The target was pyruvate synthase subunit PorC.

Target sequence: MKEIRIHGRGGQGAVTAADIIAIAAFYDGKYCQSFPFFGTERRGAPVTAFARIDDKPIRVRCQIYEPDYVIVQDPTLLDVIDVAKGLKKEGMVIVNTEKSPEELKLETKARIKTINATKIALECLGVPIVNTSMVGAFSAATKEISLESLKKAIKKRFSEKLAEKNIKAVETAYNIMEAQL

Starting minibinder sequence: GLEELEEILKEIFREERGREPRREDFGGMNPYYFLLFLKENGLDASNLTEEQLRELAREFIKEYVK

Backbone model:
């Protein structure tokens, strides 16, 4: 079982990112689930979303306390939340930032990856919505979901007009992250 | 700002779809995507009345919100 925690702010679509991961895992022939943190979401406030992926049926429904992977959509959260809390030492955290992993000074033994998903979103979408770009980076860095299934998930979740733009952002983020490996 | 646009989008969504918006609708139903829609039509939200914004939100929801 692989457990993913996504940190964002209200209005940044963290739960949509978790849903897209789960749908992509389903298209890859895996069992999956996704869910938000059980609280009220306000625009701008810190929010958390979760996904689970497994080759076997998933029977747990509780919150994720020890994730294998963490995705941080908003780097301003690094100053207010321990985004690496409970992150397994064999895991990975992927942060939307222009900074290098060394510049973040995150306290974790897990691998730290960075990507400027805000730049990708502005170039590909024309707006600073980073959630799908972050999932593209996640796909490349972890290989837990395929790029092809991720594109199918986006087509399922978004209108044709938004899906085309989001697929371009995801492909761009995937290729950028893959080149860093 | 974005909070005001989001409330307009929710209101128009209720009118068009006859239900409360759910989490799966907010992938596409986002004030940033509405601003993108306005820009692609040569429009600026700061130059529009609330009545104009509501009519354009209706078009946005029909075309950009699955």

All structures and binding effects described here were computed, and none has been tested by experiment.

## Trial 1: Tyr64

With p.Tyr64Phe, predicted binding was weaker than for the starting design, the first reference. Both rings, in the binder's fourth helix, lay against target Lys161 and Leu162, and the backbone hydrogen bond to target Ser159 survived. These unchanged contacts did not explain the cost of removing the hydroxyl.

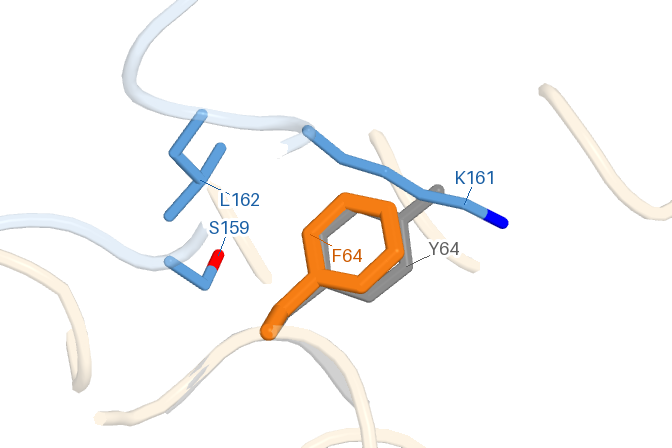
p.Tyr64Phe near target Ser159, Lys161 and Leu162, with the old side chain gray, the new one orange and target residues blue. In every panel, a dashed line is a polar contact in that particular model; the description keeps to bonds found in a majority of the models.

## Trial 2: Pro31 and Tyr64

The pair p.Pro31Asn/p.Tyr64Trp came out far behind in the prediction. Pro31, in the third helix, had rested against target Arg43, and Tyr64 against target Lys161 and Leu162. Neither replacement could be placed reliably, and either the lost proline rigidity or the larger ring might have been responsible.

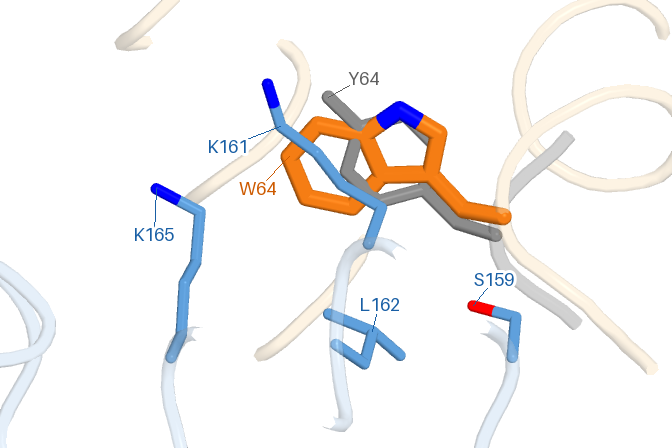
p.Tyr64Trp beside target Ser159, Lys161, Leu162 and Lys165.

## Trial 3: Gly28

The swap p.Gly28Leu made the modelled interaction much weaker. The second-helix glycine had grazed target Phe158 and Leu162, whereas leucine pressed against Arg157 and Phe158. Other contacts shifted: binder Arg23 found new partners but lost its salt bridge to target Asp19, and binder Tyr64 lost its bond to Ser159. The added bulk probably displaced the binder.

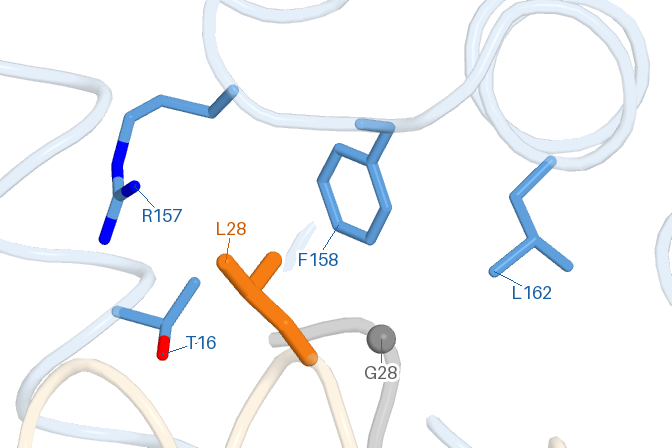
p.Gly28Leu among target Thr16, Arg157, Phe158 and Leu162.

## Trial 4: Arg23 and Tyr32

Predicted binding was essentially unchanged by p.Arg23Lys/p.Tyr32Trp, and the pair was not kept. Lysine, in the second helix, preserved the contact with target Val15 and the salt bridge to Asp19, adding a backbone hydrogen bond to Arg157. Tryptophan, in the third, covered target Val127, Pro128 and Ile129 as tyrosine had.

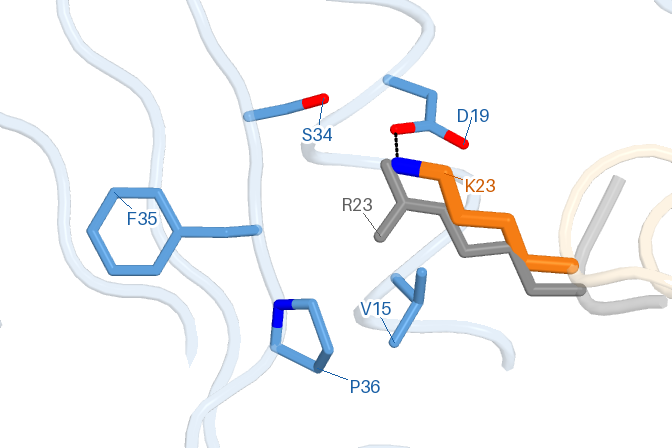
p.Arg23Lys near target Val15, Asp19, Ser34, Phe35 and Pro36.

## Trial 5: Leu36 and Lys66

For p.Leu36Pro/p.Lys66Gln, predicted binding was far weaker. Leu36 had leaned on target Lys165, while the terminal Lys66 had hydrogen-bonded to the backbone of target Lys155 and Lys156 and touched Phe158. The variant's position was uncertain. Proline could have distorted the third helix, but the effects were not separated.

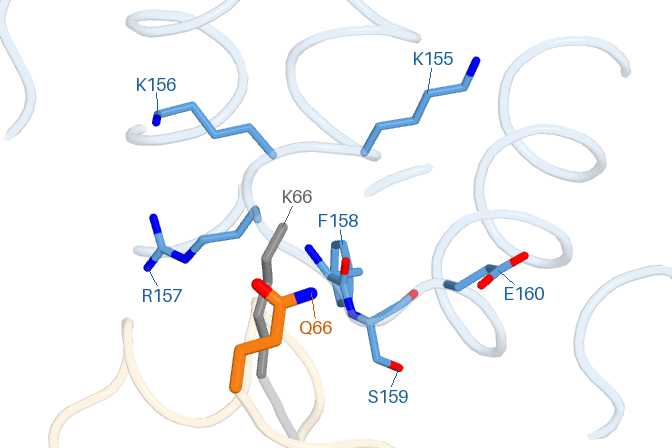
p.Lys66Gln, laid onto the earlier design's pose, beside target Lys155 through Glu160.

## Trial 6: Lys66

On its own, p.Lys66Tyr fell far behind in the prediction, with no dependable placement on the target. Lysine's flexible, positively charged side chain suited the backbone carbonyls of target Lys155 and Lys156 near a helix end, a role that a neutral ring presumably could not fill.

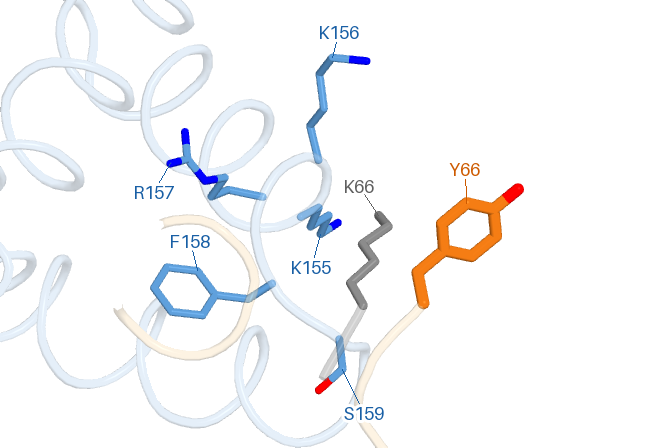
p.Lys66Tyr, laid onto the earlier design's pose, beside target Lys155 through Ser159.

## Trial 7: Leu36

The modelled interaction held about level with p.Leu36Val, which was not adopted. Valine still met target Lys165 and also touched Val127, while binder Tyr33 lost its own contact with Val127. A smaller hydrophobic side chain apparently served equally well.

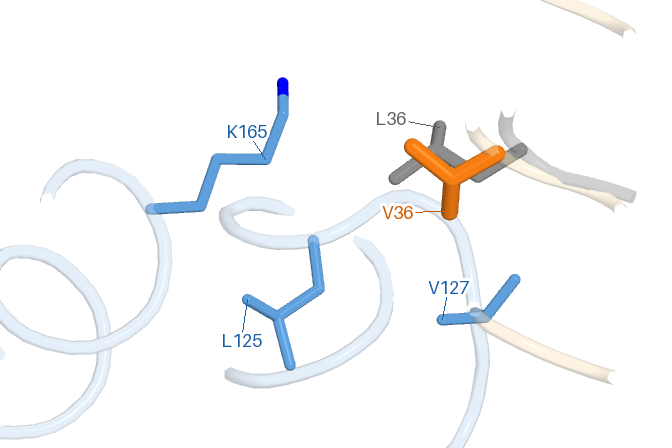
p.Leu36Val near target Leu125, Val127 and Lys165.

## Trial 8: Asn30 and Leu36

The swaps p.Asn30Trp/p.Leu36Lys left predicted binding much weaker. The binder's loop residue Asn30 had hydrogen-bonded to the backbone of target Gly11 and touched Ile129. No trustworthy arrangement emerged for the variant. Tryptophan may have crowded that site, or the new lysine may have repelled target Lys165, where leucine had rested.

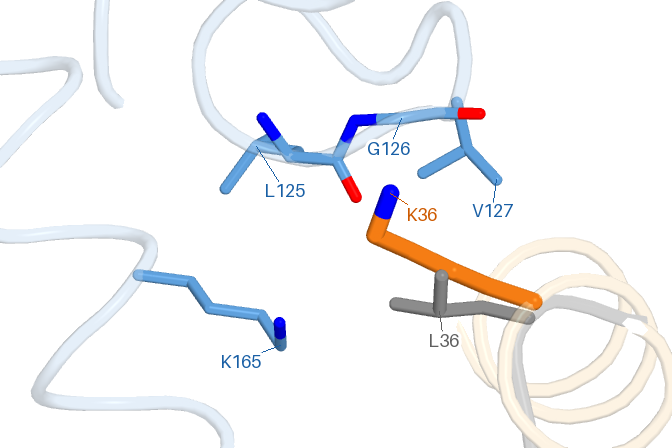
p.Leu36Lys, laid onto the earlier design's pose, near target Leu125, Gly126, Val127 and Lys165.

## Trial 9: Glu24

With p.Glu24Gly, the design came out behind in the prediction. The backbone hydrogen bond to target Arg157 remained and binder Tyr33 gained contact with Phe158, so the contacts offered no explanation. Glycine may have loosened the second helix, or the negative charge near Arg157 may have mattered.

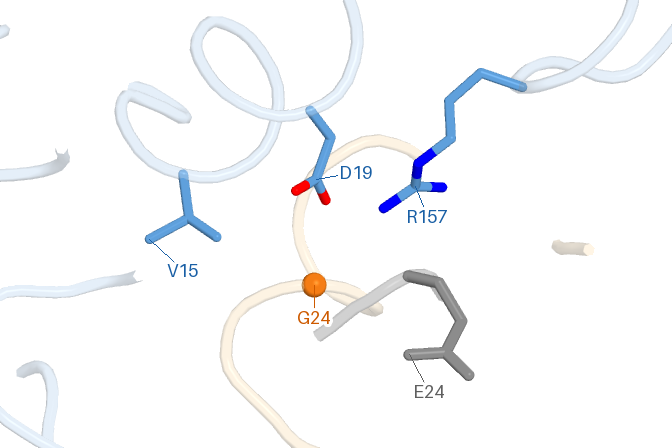
p.Glu24Gly near target Val15, Asp19 and Arg157.

## Trial 10: Leu9

Predicted binding was stronger with p.Leu9Ala, and this design became the reference. Neither side chain made lasting contact with the target from the first helix. Any benefit was presumably indirect, perhaps through how the binder's helices settled together.

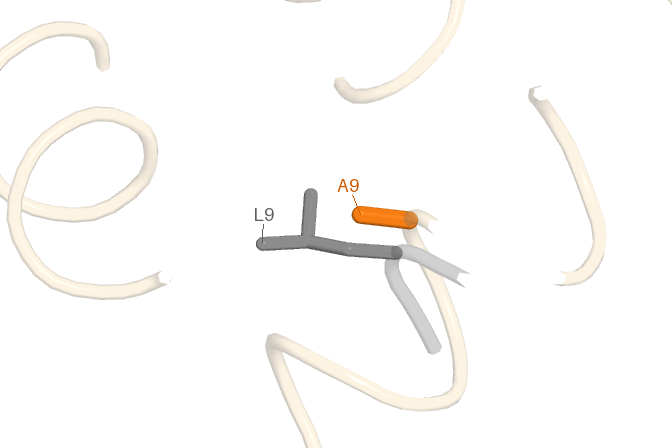
p.Leu9Ala, with no target residue close enough to be drawn.

## Trial 11: Gly27

The swap p.Gly27Phe finished about even with the new reference in the prediction and was set aside. From the second helix, the ring reached target Thr16, Asp19, Ile20, Arg157 and Phe158, where glycine had made only glancing contact. However, binder Arg23 lost hydrogen bonds to target Ser34 and Arg157, as did Glu24 to Arg157, possibly cancelling the gain.

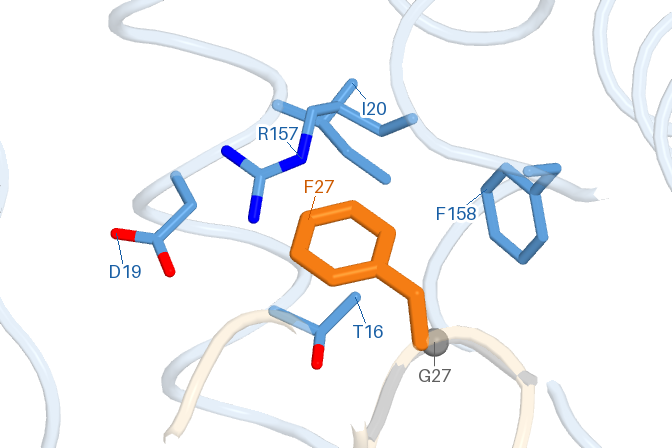
p.Gly27Phe among target Thr16, Asp19, Ile20, Arg157 and Phe158.

## Trial 12: Glu6 and Asn30

The modelled interaction became far weaker with p.Glu6Asp/p.Asn30Met. Aspartate kept the first helix's salt bridge to target Arg43, but methionine held neither the Gly11 hydrogen bond nor the Ile129 contact. Binder Tyr32 also left target Val127, and binder Arg23 approached the like-charged Arg157. Losing the asparagine amide seemed the likelier cause, though it was not isolated.

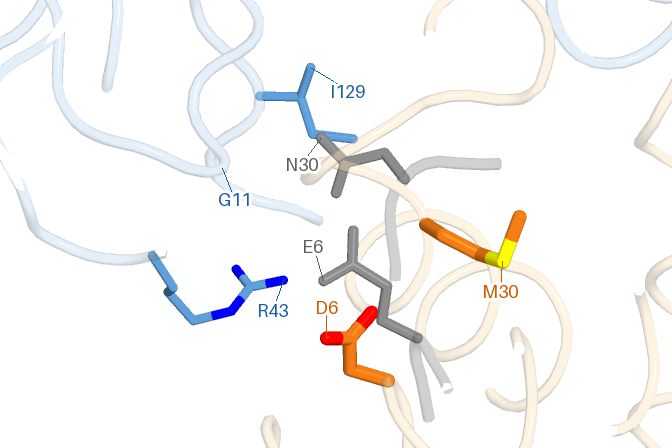
p.Glu6Asp/p.Asn30Met with target Gly11, Arg43 and Ile129.

## Trial 13: Glu3 and Lys66

The pair p.Glu3Asp/p.Lys66Pro came out far behind in the prediction. In the first helix, aspartate formed a salt bridge with target Arg43, which glutamate had only brushed. Proline touched target Phe158 and Ser159 but could not donate lysine's hydrogen bond to the Lys155 backbone, a loss that may have outweighed the new bridge.

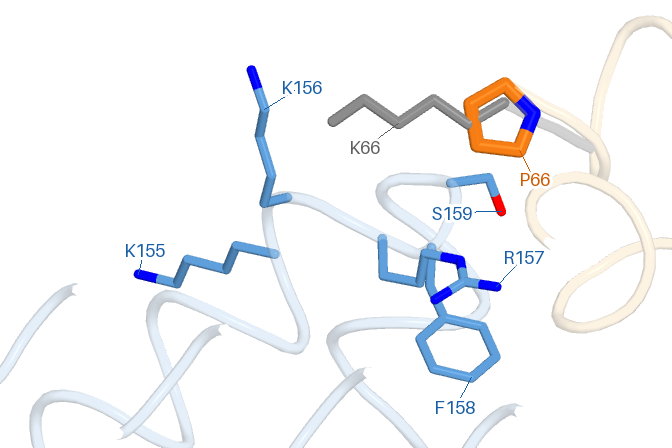
p.Lys66Pro beside target Lys155 through Ser159.

## Trial 14: Gly27 and Tyr32

With p.Gly27Ala/p.Tyr32Trp, the design came out ahead in the prediction and replaced the reference. Alanine settled against target Arg157 and Phe158, and tryptophan retained the Val127, Pro128 and Ile129 contacts, although binder Arg23 and Glu24 lost backbone hydrogen bonds to Arg157. A snug methyl group, a steadier helix or a broader ring might have helped; neither swap was tested alone.

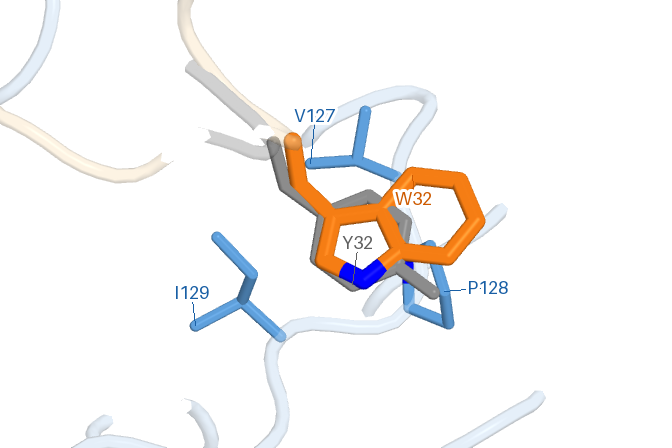
p.Tyr32Trp against target Val127, Pro128 and Ile129.

## Trial 15: Glu24 and Tyr33

Predicted binding was much weaker for p.Glu24Asn/p.Tyr33Glu, and the complex could not be modelled with confidence. Glu24 had lain against target Arg157. Tyr33, in the third helix, had nestled among target Val127, Ile129 and Leu162 and hydrogen-bonded to Asn166. A carboxylate probably suited that hydrophobic site poorly, although either swap could have contributed.

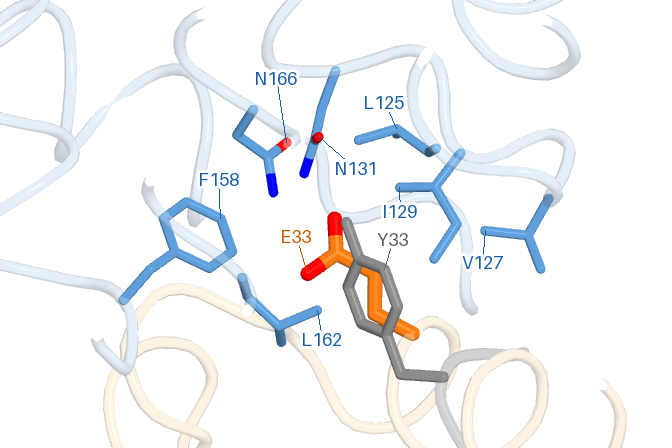
p.Tyr33Glu, laid onto the earlier design's pose, near target residues including Val127, Ile129, Leu162 and Asn166.

## Trial 16: Trp32

The single swap p.Trp32Met greatly weakened the modelled interaction. Methionine kept contact with target Pro128 and Ile129 but lost Val127, and gains by binder Glu24 and Tyr33 did not compensate. Since tyrosine and tryptophan had both spanned the patch, it appeared to favor a broad aromatic face.

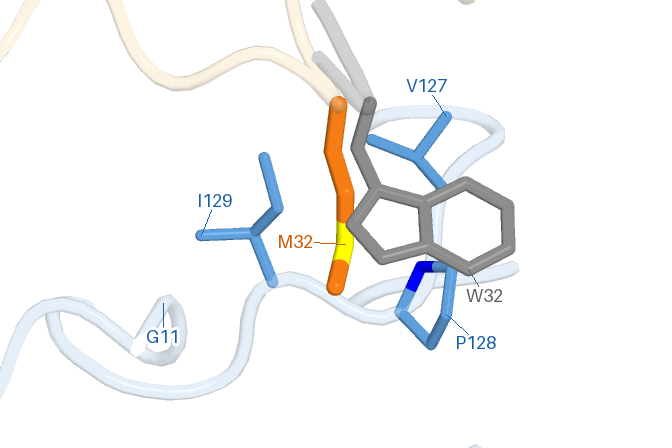
p.Trp32Met near target Gly11, Val127, Pro128 and Ile129.

## Trial 17: Leu2 and Lys66

The swaps p.Leu2Val/p.Lys66Glu ended far behind in the prediction, leaving the binder's placement in doubt. Leu2, in the first helix, had only skimmed target Arg43, whereas Lys66 had bonded to the Lys155 backbone and lain along Lys156 and Phe158. Charge reversal was the more plausible cause, consistent with the other Lys66 variants.

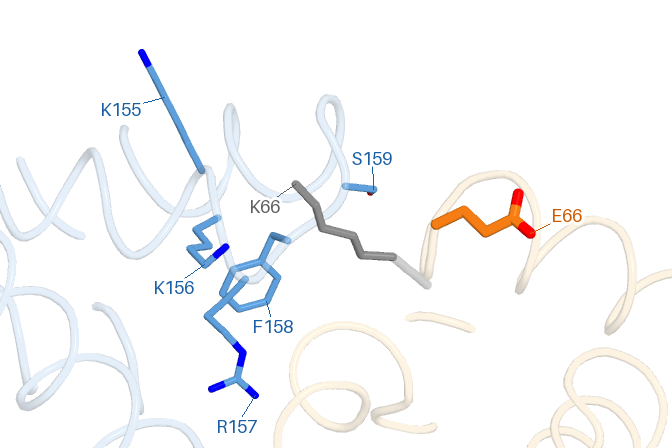
p.Lys66Glu beside target Lys155 through Ser159.

## Trial 18: Met29 and Asn41

The modelled interaction grew stronger with p.Met29Leu/p.Asn41Arg, and both swaps were kept. Neither position, one in a loop and the other in the third helix, engaged the target consistently before or after, so the contacts left the gain unexplained.

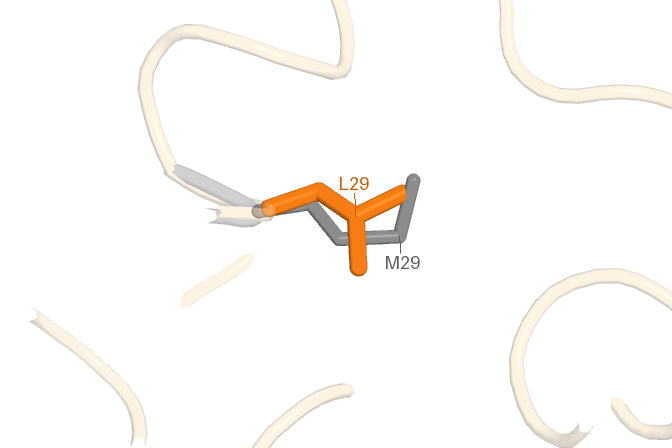
p.Met29Leu, with no target residue close enough to be drawn.

## What the target favored

The best design carried p.Leu9Ala/p.Gly27Ala/p.Met29Leu/p.Tyr32Trp/p.Asn41Arg. Its predicted binding was far stronger than at the start, and its interface was modelled with confidence.

Final sequence: GLEELEEIAKEIFREERGREPRREDFAGLNPWYFLLFLKERGLDASNLTEEQLRELAREFIKEYVK

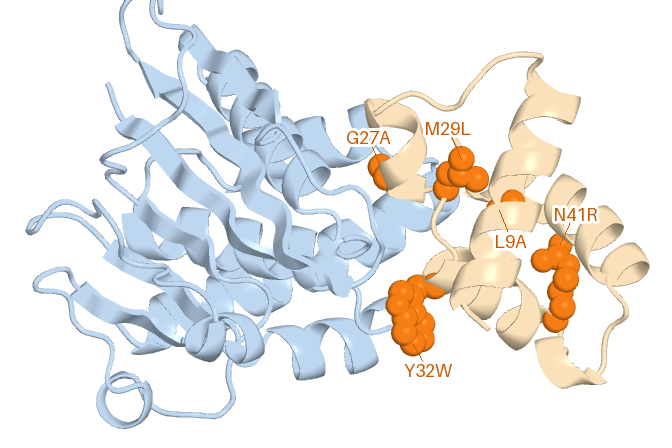
The final complex, with the target pale blue, the binder pale orange and side chains that differ from the start as orange spheres.

The predictions favored aromatic binder residues at the center: tryptophan or tyrosine at 32 over target Val127, Pro128 and Ile129, Tyr33 reaching Leu162 and Asn166, and tyrosine rather than phenylalanine at 64. Binder Asn30 and Lys66 supplied hydrogen bonds to the target backbone, and every variant replacing either fell far behind, though only Lys66 was changed alone.

Around these, the modelled interface paired opposite charges: binder Glu6 with target Arg43, a basic residue at 23 with Asp19, and Glu40 with Lys165. Binder position 36 accepted leucine or valine, and position 27 tolerated phenylalanine, with alanine in the best design. The predictions argued against bulk at 28, glycine at 24, methionine at 32 and, less certainly, charge at 33 or 36 and proline at 36. Swaps away from the contact surface also improved predicted binding, so the binder's own framework deserved attention too.